# Fitting an antibody Fv to an HxlR family regulator

The binder covered a mixed surface on an HxlR family transcriptional regulator from Paenibacillus: helices rich in arginine and glutamate, and a largely hydrophobic patch of strand and loop. All structures and outcomes here were computed, not measured.

Target sequence: MTTAKSSNNYIPKTPLTIECNVEKTLEVLGGKWAFLVLRELFDGTQRFGALQRKITNVSPRALTSTLRHLEEHGVLERHVFPTVPVTVEYSLTPKGEDLHQILKEMKLWSAKWT

Starting Fv: VH: QVQLQESGAEVMKPGASVKISCKATGYEIIQYFMEWVKQRPGHGLEWIGEIDPAEGLTYYNEKFKGKATFTADTSSNTAYMQLSSLTSEDSAVYYCARFSREGAYWGQGTTLTVSS VL: DIELTQSPATLSVTPGDSVSLSCRASQSVSSYLHWYQQKSHESPRLLIKYATESVSGIPSRFSGSGSGTDFTLSINSVETEDFGMYFCQQRYNDTFTFGGGTKLEIK

The two are predicted to dock like this:
Amino acid sequence: MTTAKSSNNYIPKTPLTIECNVEKTLEVLGGKWAFLVLRELFDGTQRFGALQRKITNVSPRALTSTLRHLEEHGVLERHVFPTVPVTVEYSLTPKGEDLHQILKEMKLWSAKWT
Amino acid sequence: QVQLQESGAEVMKPGASVKISCKATGYEIIQYFMEWVKQRPGHGLEWIGEIDPAEGLTYYNEKFKGKATFTADTSSNTAYMQLSSLTSEDSAVYYCARFSREGAYWGQGTTLTVSS
Amino acid sequence: DIELTQSPATLSVTPGDSVSLSCRASQSVSSYLHWYQQKSHESPRLLIKYATESVSGIPSRFSGSGSGTDFTLSINSVETEDFGMYFCQQRYNDTFTFGGGTKLEIK
């Protein structure tokens, strides 16, 4: 008699981390300017200068970094047209459009509690 | 196929300026930022900065402000970096590169030697 | 600037060994960490993008792991063509930086 079962009652210290899908979303939204850029793009395609004028106090460097970040996450697309002068436009992808519901709920929460 | 072809090796005297070219084939440079990187033996790789040829935006690593100047000529599909007031510290291999979500492309490198 | 510290500086191995190269960032770079190989007199070659993502045309013996500040490049069963320099690069913030490199050499 006796097979002592190997005791697996202990949960390893190394996490079987259930990586929180919210953390991945926060990587997308976590930059200071990402929300504001997304908010403007929900109104349709925008150019760099328009975004800079609409987003108070964003520097060109911060805006460039934010747009690259969102593009790299597949949230927006940068479209370059070989016009004279060159035309550059930013618009949301389907993945980016899906964030609209999340931002709407954040806006409702803020309106209620602040 | 995407290729970045840099101009040939340069030997310069201290105090001079040099302009390195990077001609792209296989894509239009207005579609992507162009990056510039310095490599010295014993100092590894240093990012100099980048240019957006479409918007005309330039960003420099603080270490290279005043040393490097980026331009681009979209009609020739060529990016340029000018290095001014050369010293022996500027002797290095210089790369142009394109970094994007999908990967990276590098020029073959331009060797600059600054000696008196 | 985000400093990337690579260790070891040199790694001497025999072909067929499996090895791990470390890159540590001075602050979180999320997953915005890329690995390059550079052989003598050649341009850098991208091996792994975004810490863990494979790159087309790169042998499957190369793999990456980590996020935040601690990253590892693994080479399963090193081949003679793998000897050379390896660099990590972060593109998280406004100033891109590279690690100092690890030299992989034959024992």
């Amino acid at each position: 008699m006796t097979t002592a079962k190997s005791s697996n009652n202990y949960i390893p210290k190394t996490p079987l981390t259930i990586e929180c899908n919210v953390e991945k979303t926060l990587e997308v939204l976590g930059g200071k300017w990402a929300f504001l850029v997304l908010r403007e793009l929900f109104d349709g395609t925008q150019r760099f200068g328009a975004l800079q004028r609409k987003i108070t106090n964003v520097s060109p460097r911060a805006l460039t970094s934010t747009l690259r970040h969102l593009e790299e996450h597949g949230v927006l697309e940068r479209h370059v047209f070989p016009t004279v002068p060159v035309t550059v436009e930013y618009s949301l992808t389907p993945k980016g459009e899906d964030l609209h519901q999340i931002l709407k709920e954040m806006k409702l929460w803020s309106a209620k509690w602040t | 196929q995407v290729q970045l072809q840099e101009s040939g090796a340069e030997v310069m005297k201290p105090g001079a300026s040099v302009k390195i070219s990077c001609k792209a084939t296989g894509y239009e440079i207005i579609q992507y930022f162009m990056e510039w990187v310095k490599q010295r033996p014993g100092h590894g790789l240093e990012w100099i900065g980048e240019i957006d040829p479409a918007e005309g935006l330039t960003y420099y690593n603080e270490k290279f402000k005043g040393k490097a100047t980026f331009t681009a000529d979209t009609s020739s599909n060529t990016a340029y970096m000018q290095l001014s007031s050369l010293t022996s510290e500027d002797s290095a291999v210089y790369y142009c590169a394109r970094f994007s979500r999908e990967g990276a492309y590098w020029g073959q490198g331009t060797t600059l030697t600054v000696s008196s | 600037d985000i400093e990337l510290t690579q260790s070891p500086a040199t790694l001497s191995v025999t072909p067929g060994d499996s090895v791990s190269l470390s890159c540590r960032a001075s602050q979180s770079v999320s997953s915005y960490l890329h690995w390059y190989q550079q052989k003598s007199h050649e341009s850098p070659r991208l091996l792994i993008k975004y810490a863990t993502e494979s790159v087309s045309g790169i042998p499957s013996r190369f793999s990456g792991s980590g996020s935040g500040t601690d990253f590892t490049l693994s080479i399963n069963s090193v081949e003679t063509e793998d000897f050379g320099m390896y660099f990590c690069q972060q593109r998280y913030n406004d100033t891109f930086t590279f690690g100092g490199g690890t030299k992989l050499e034959i024992k």

Numbering is sequential along each chain. Binder residues carry VH or VL, and unprefixed residues are the target's.

## The VH loops and the target's arginines

The VH I30→N/VH D52→K/VL F96→Y mutant was predicted to bind far worse than the starting design, the first reference. VH I30 had rested against V80, P82 and V86, VH D52 had formed a salt bridge with R78, and VL F96 had grazed R68. No reliable pose emerged, plausibly because lysine repelled R78 and asparagine suited the hydrophobic patch poorly.

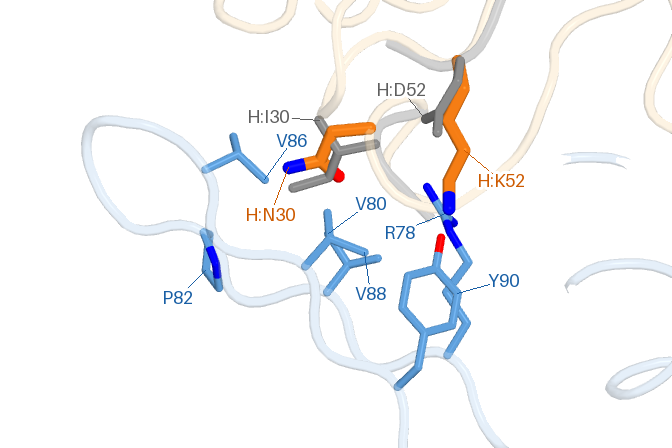
VH I30→N/VH D52→K overlaid on the reference pose near R78, V80, P82 and V86, with old side chains gray, new ones orange and target residues blue. These views use one predicted model apiece and draw its polar contacts as dashes; the text goes by what most predictions agree on, which may be fewer bonds.

The VH E50→Y/VH E55→N/VL Y32→R swaps severely compromised predicted affinity and left the binder's placement uncertain. VH E50 had paired with R68, VH E55 had touched V88, and VL Y32 had hydrogen-bonded to H69 and H73. Removing acids while adding arginine probably suited this arginine-rich site badly.

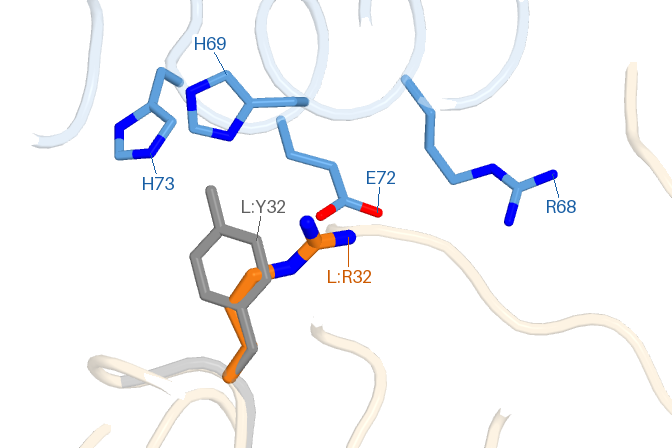
VL Y32→R overlaid on the reference pose near R68, H69, E72 and H73.

With VH F33→V/VL S30→P, the modelled complex was greatly destabilized and had no dependable pose. Valine may have been too short to replace the ring against T64, while proline may have distorted CDR-L1 where serine had brushed E27.

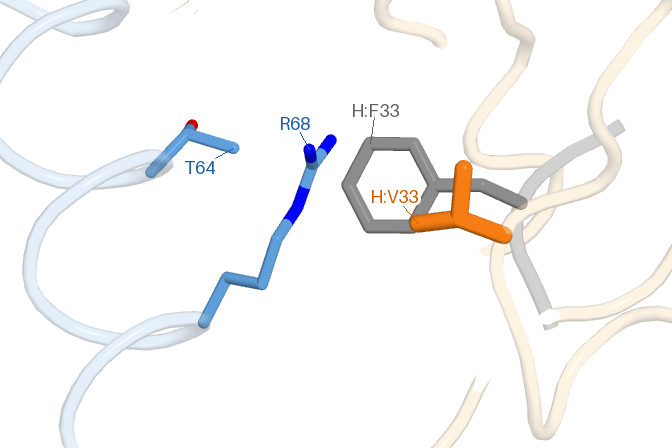
VH F33→V with T64 and R68.

## CDR-H2 and the hydrophobic patch

The VH E55→L/VL T52→D/VL N93→D mutant was predicted to bind better and became the reference. VH L55 kept the V88 contact and added F48, a sensible match of nonpolar surfaces. Neither VL position touched the target steadily before or after, but VL S30 gained a hydrogen bond to E27 and VL Y32 settled against E72. No swap could be credited alone.

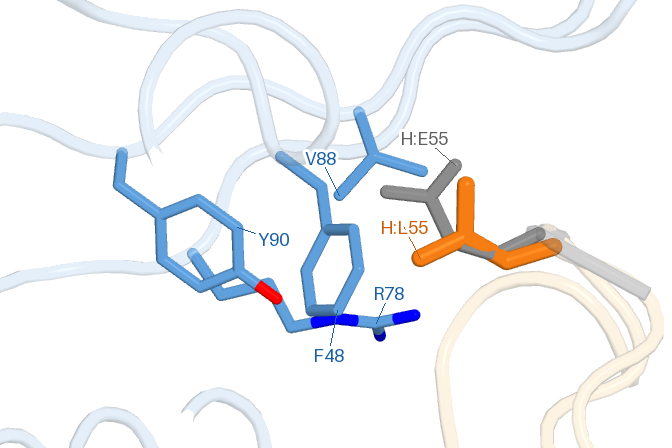
VH E55→L with F48, R78, V88 and Y90.

The VH D52→W/VH A54→I/VH Y59→E swaps sharply reduced computed affinity, and no trustworthy pose remained. They removed the acid facing R78, enlarged an alanine skimming the hydrophobic patch, and discarded a tyrosine that had lain along P60, R61 and T64, hydrogen-bonding to T64 and the P60 backbone.

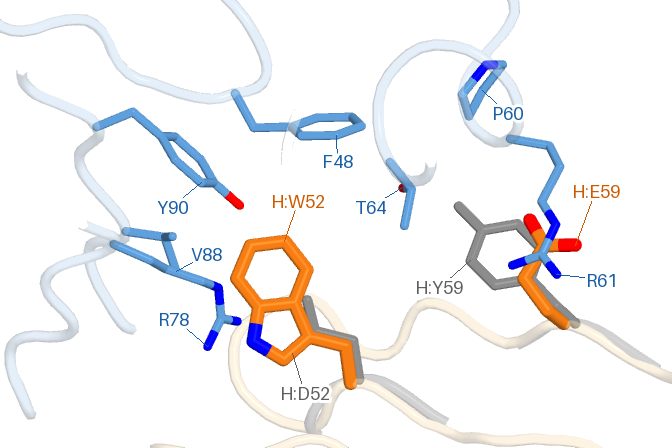
VH Y59→E/VH D52→W overlaid on the reference pose near P60, R61, T64 and R78.

The outcome of VH D52→H/VH A54→L was a far less stable predicted complex, of uncertain geometry. Here VH Y59 was intact, so altering these two positions sufficed. Histidine probably could not replace the salt bridge, and leucine may have crowded R78, V80, V86 and V88.

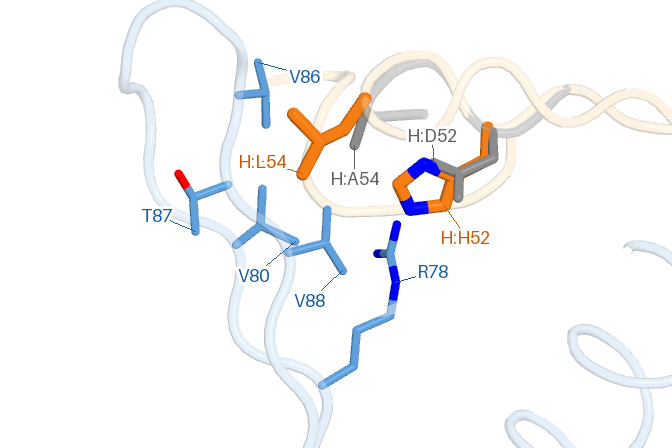
VH A54→L/VH D52→H overlaid on the reference pose near R78, V80, V86 and V88.

## The helical face and the neighboring strands

The VL Y32→S/VL D94→F mutant bound better in the prediction and was carried forward. VL S32 gave up the tyrosine's contacts with E72 and H73. In CDR-L3, VL F94 traded a salt bridge to R61 and hydrogen bonds to R61 and S65 for packing against R61, A62 and S65. Exposed polar pairs compete with water, so covering that surface with a ring may have been worth more, though neither swap was tested alone.

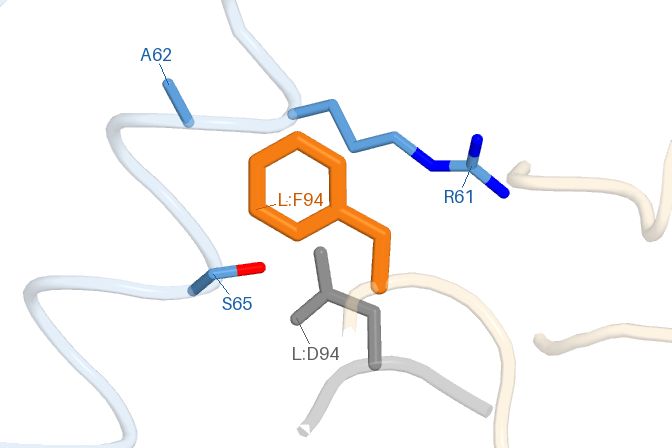
VL D94→F with R61, A62 and S65.

The VH D52→T/VL S30→D swaps badly compromised predicted affinity, yielding no credible pose. Threonine lacked the charge to pair with R78, and aspartate probably repelled E27, the serine's former hydrogen-bond partner.

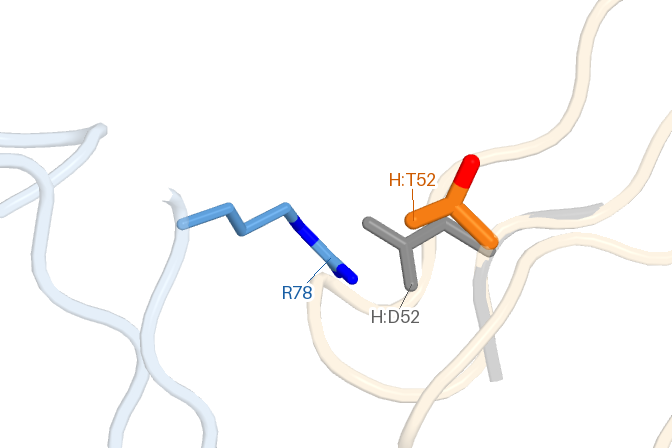
VH D52→T overlaid on the reference pose beside R78.

With VH L55→E/VH R101→I, the modelled complex was strongly destabilized and the pose moved. The restored glutamate touched V88 but lost F48. In CDR-H3, isoleucine lay against E71 and E72 but lacked the arginine's hydrogen bond to the E72 backbone. Either loss could have mattered.

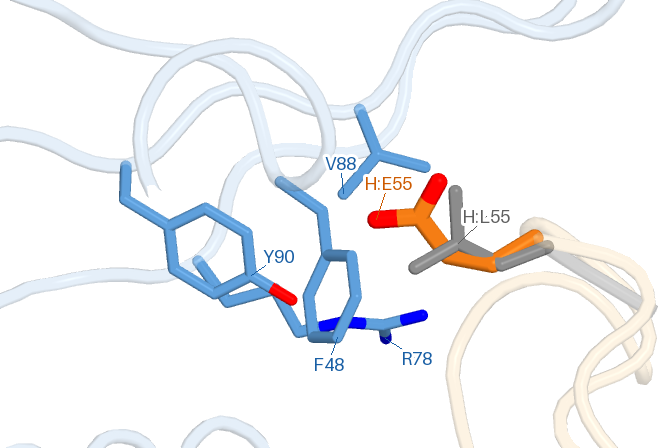
VH L55→E with F48, R78, V88 and Y90.

## The rim of the interface

The VL S30→R/VL Y50→T mutant was predicted to bind about equally, so the reference stayed. Arginine leaned on E27 in place of the serine's hydrogen bond, while threonine lost the tyrosine's packing and hydrogen bond with E72. The contacts did not explain why this cost so little.

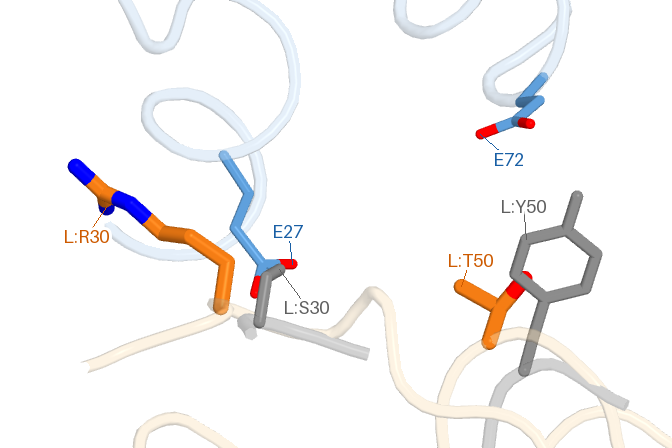
VL S30→R/VL Y50→T with E27 and E72.

The VH Y32→F/VL S30→T/VL S31→R swaps cut computed affinity steeply, with no reliable placement. VH Y32 had only grazed R78, while VL S30 had hydrogen-bonded to E27 and VL S31 had brushed it. Such modest contacts offered no clear reason for so large a drop.

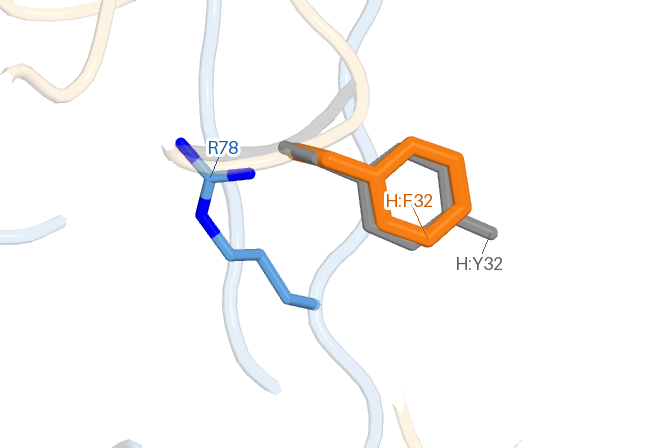
VH Y32→F overlaid on the reference pose beside R78.

The outcome of VH E28→P/VL T95→Q was a more stable predicted complex, which became the reference. VH position 28 made no lasting contact either way. VL T95 had by then lost its initial hydrogen bond to R61, and glutamine only just reached that residue. Proline may have stiffened CDR-H1, but the contacts left the gain unexplained.

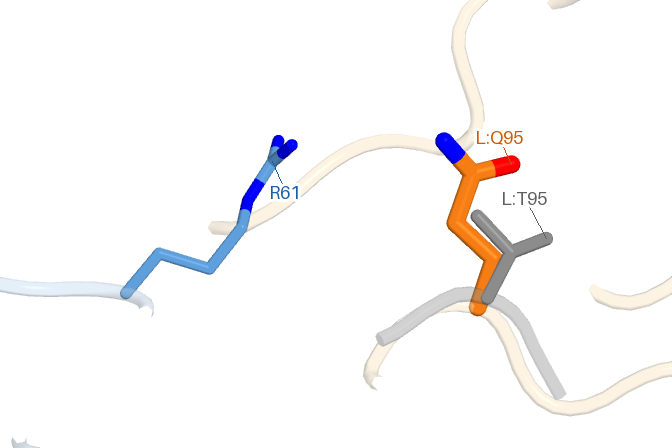
VL T95→Q with R61.

## CDR-L2, CDR-L3 and CDR-H2

The VL Y50→K/VL F96→Y mutant was expected to bind far worse. Lysine let go of E72 and merely brushed H73, while VL Y96 hydrogen-bonded to R68 where phenylalanine had packed. The pose changed, and VH R101 lost its bond to the E72 backbone. Since an earlier mutant had tolerated losing VL Y50, the added charge or the new hydroxyl seemed the likelier cause.

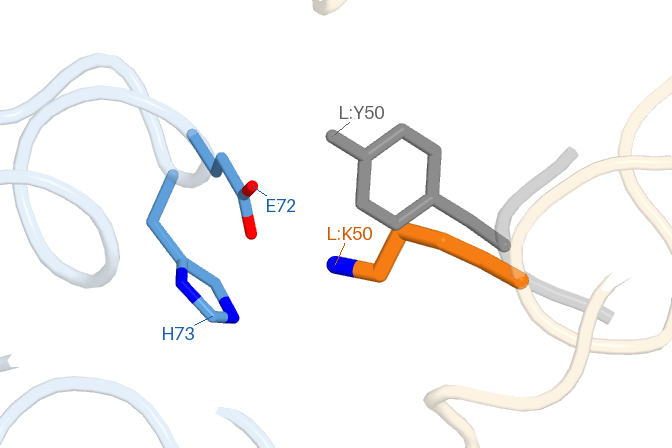
VL Y50→K with E72 and H73.

The VH D52→H/VL F94→L swaps greatly weakened predicted affinity and left the pose unresolved. Leucine replaced the ring lying on R61, and R78 again lost its acidic partner. Every mutant lacking VH D52 had fared badly, although each carried other swaps.

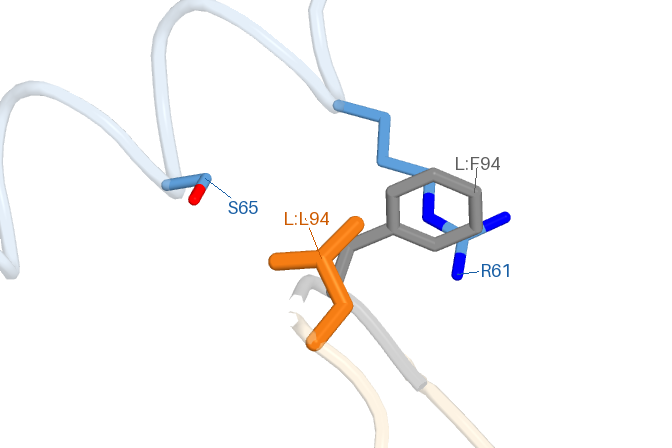
VL F94→L with R61 and S65.

With VH Y59→D/VL F94→W, the computed complex was heavily destabilized. Aspartate formed a salt bridge with R61 but abandoned P60 and T64, and tryptophan lay against S65, R68 and E72 instead of R61. As the binder moved, VH Q31 bonded to the V80 backbone, VH F33 and VH E35 engaged R68, and VH R101 stopped packing against E72. The new contacts apparently did not repay the old fit.

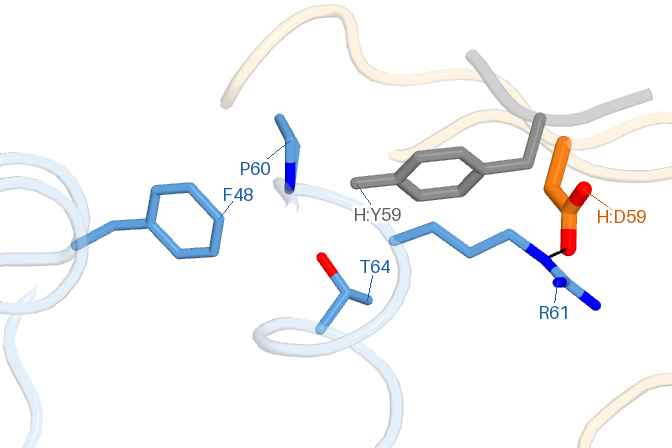
VH Y59→D with F48, P60, R61 and T64.

The VH L55→Y/VL Y50→N mutant was predicted to bind far worse and could not be placed reliably. Tyrosine may have been too bulky for the leucine's spot against F48 and V88, and asparagine was probably too short to keep the E72 contacts.

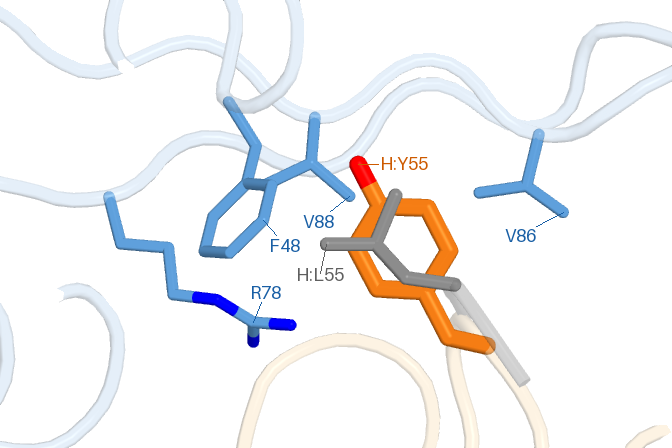
VH L55→Y with F48, R78, V86 and V88.

## The whole interface

The best design combined VH E28→P/VH E55→L with VL Y32→S/VL T52→D/VL N93→D/VL D94→F/VL T95→Q. It was predicted to bind far better than the start, through a confidently modelled interface.

Final Fv: VH: QVQLQESGAEVMKPGASVKISCKATGYPIIQYFMEWVKQRPGHGLEWIGEIDPALGLTYYNEKFKGKATFTADTSSNTAYMQLSSLTSEDSAVYYCARFSREGAYWGQGTTLTVSS VL: DIELTQSPATLSVTPGDSVSLSCRASQSVSSSLHWYQQKSHESPRLLIKYADESVSGIPSRFSGSGSGTDFTLSINSVETEDFGMYFCQQRYDFQFTFGGGTKLEIK

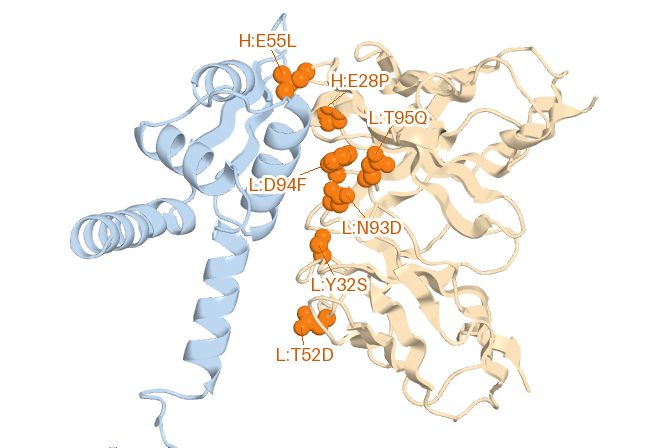
The final complex, with the target pale blue, the binder pale orange and side chains that differ from the start as orange spheres.

Because swaps always came in groups, preferences at single positions remained inferences. The predictions favored acids at VH 50 and VH 52, facing R68 and R78, and aliphatic side chains at VH 30, VH 55 and VH 57 over F48, V80, P82, V86 and V88. They favored aromatic rings along the helical face: VH F33 on T64, VH Y59 on P60, R61 and T64, VL F94 on R61 and VL F96 on R68. VH R101 held E72, while VL S30 and VL Y50 made hydrogen bonds that appeared replaceable in some combinations. The predictions argued against removing the paired acids, adding bulk at VH 54 or beyond leucine at VH 55, placing an acid beside E27, and trading VH Y59 for a negative charge.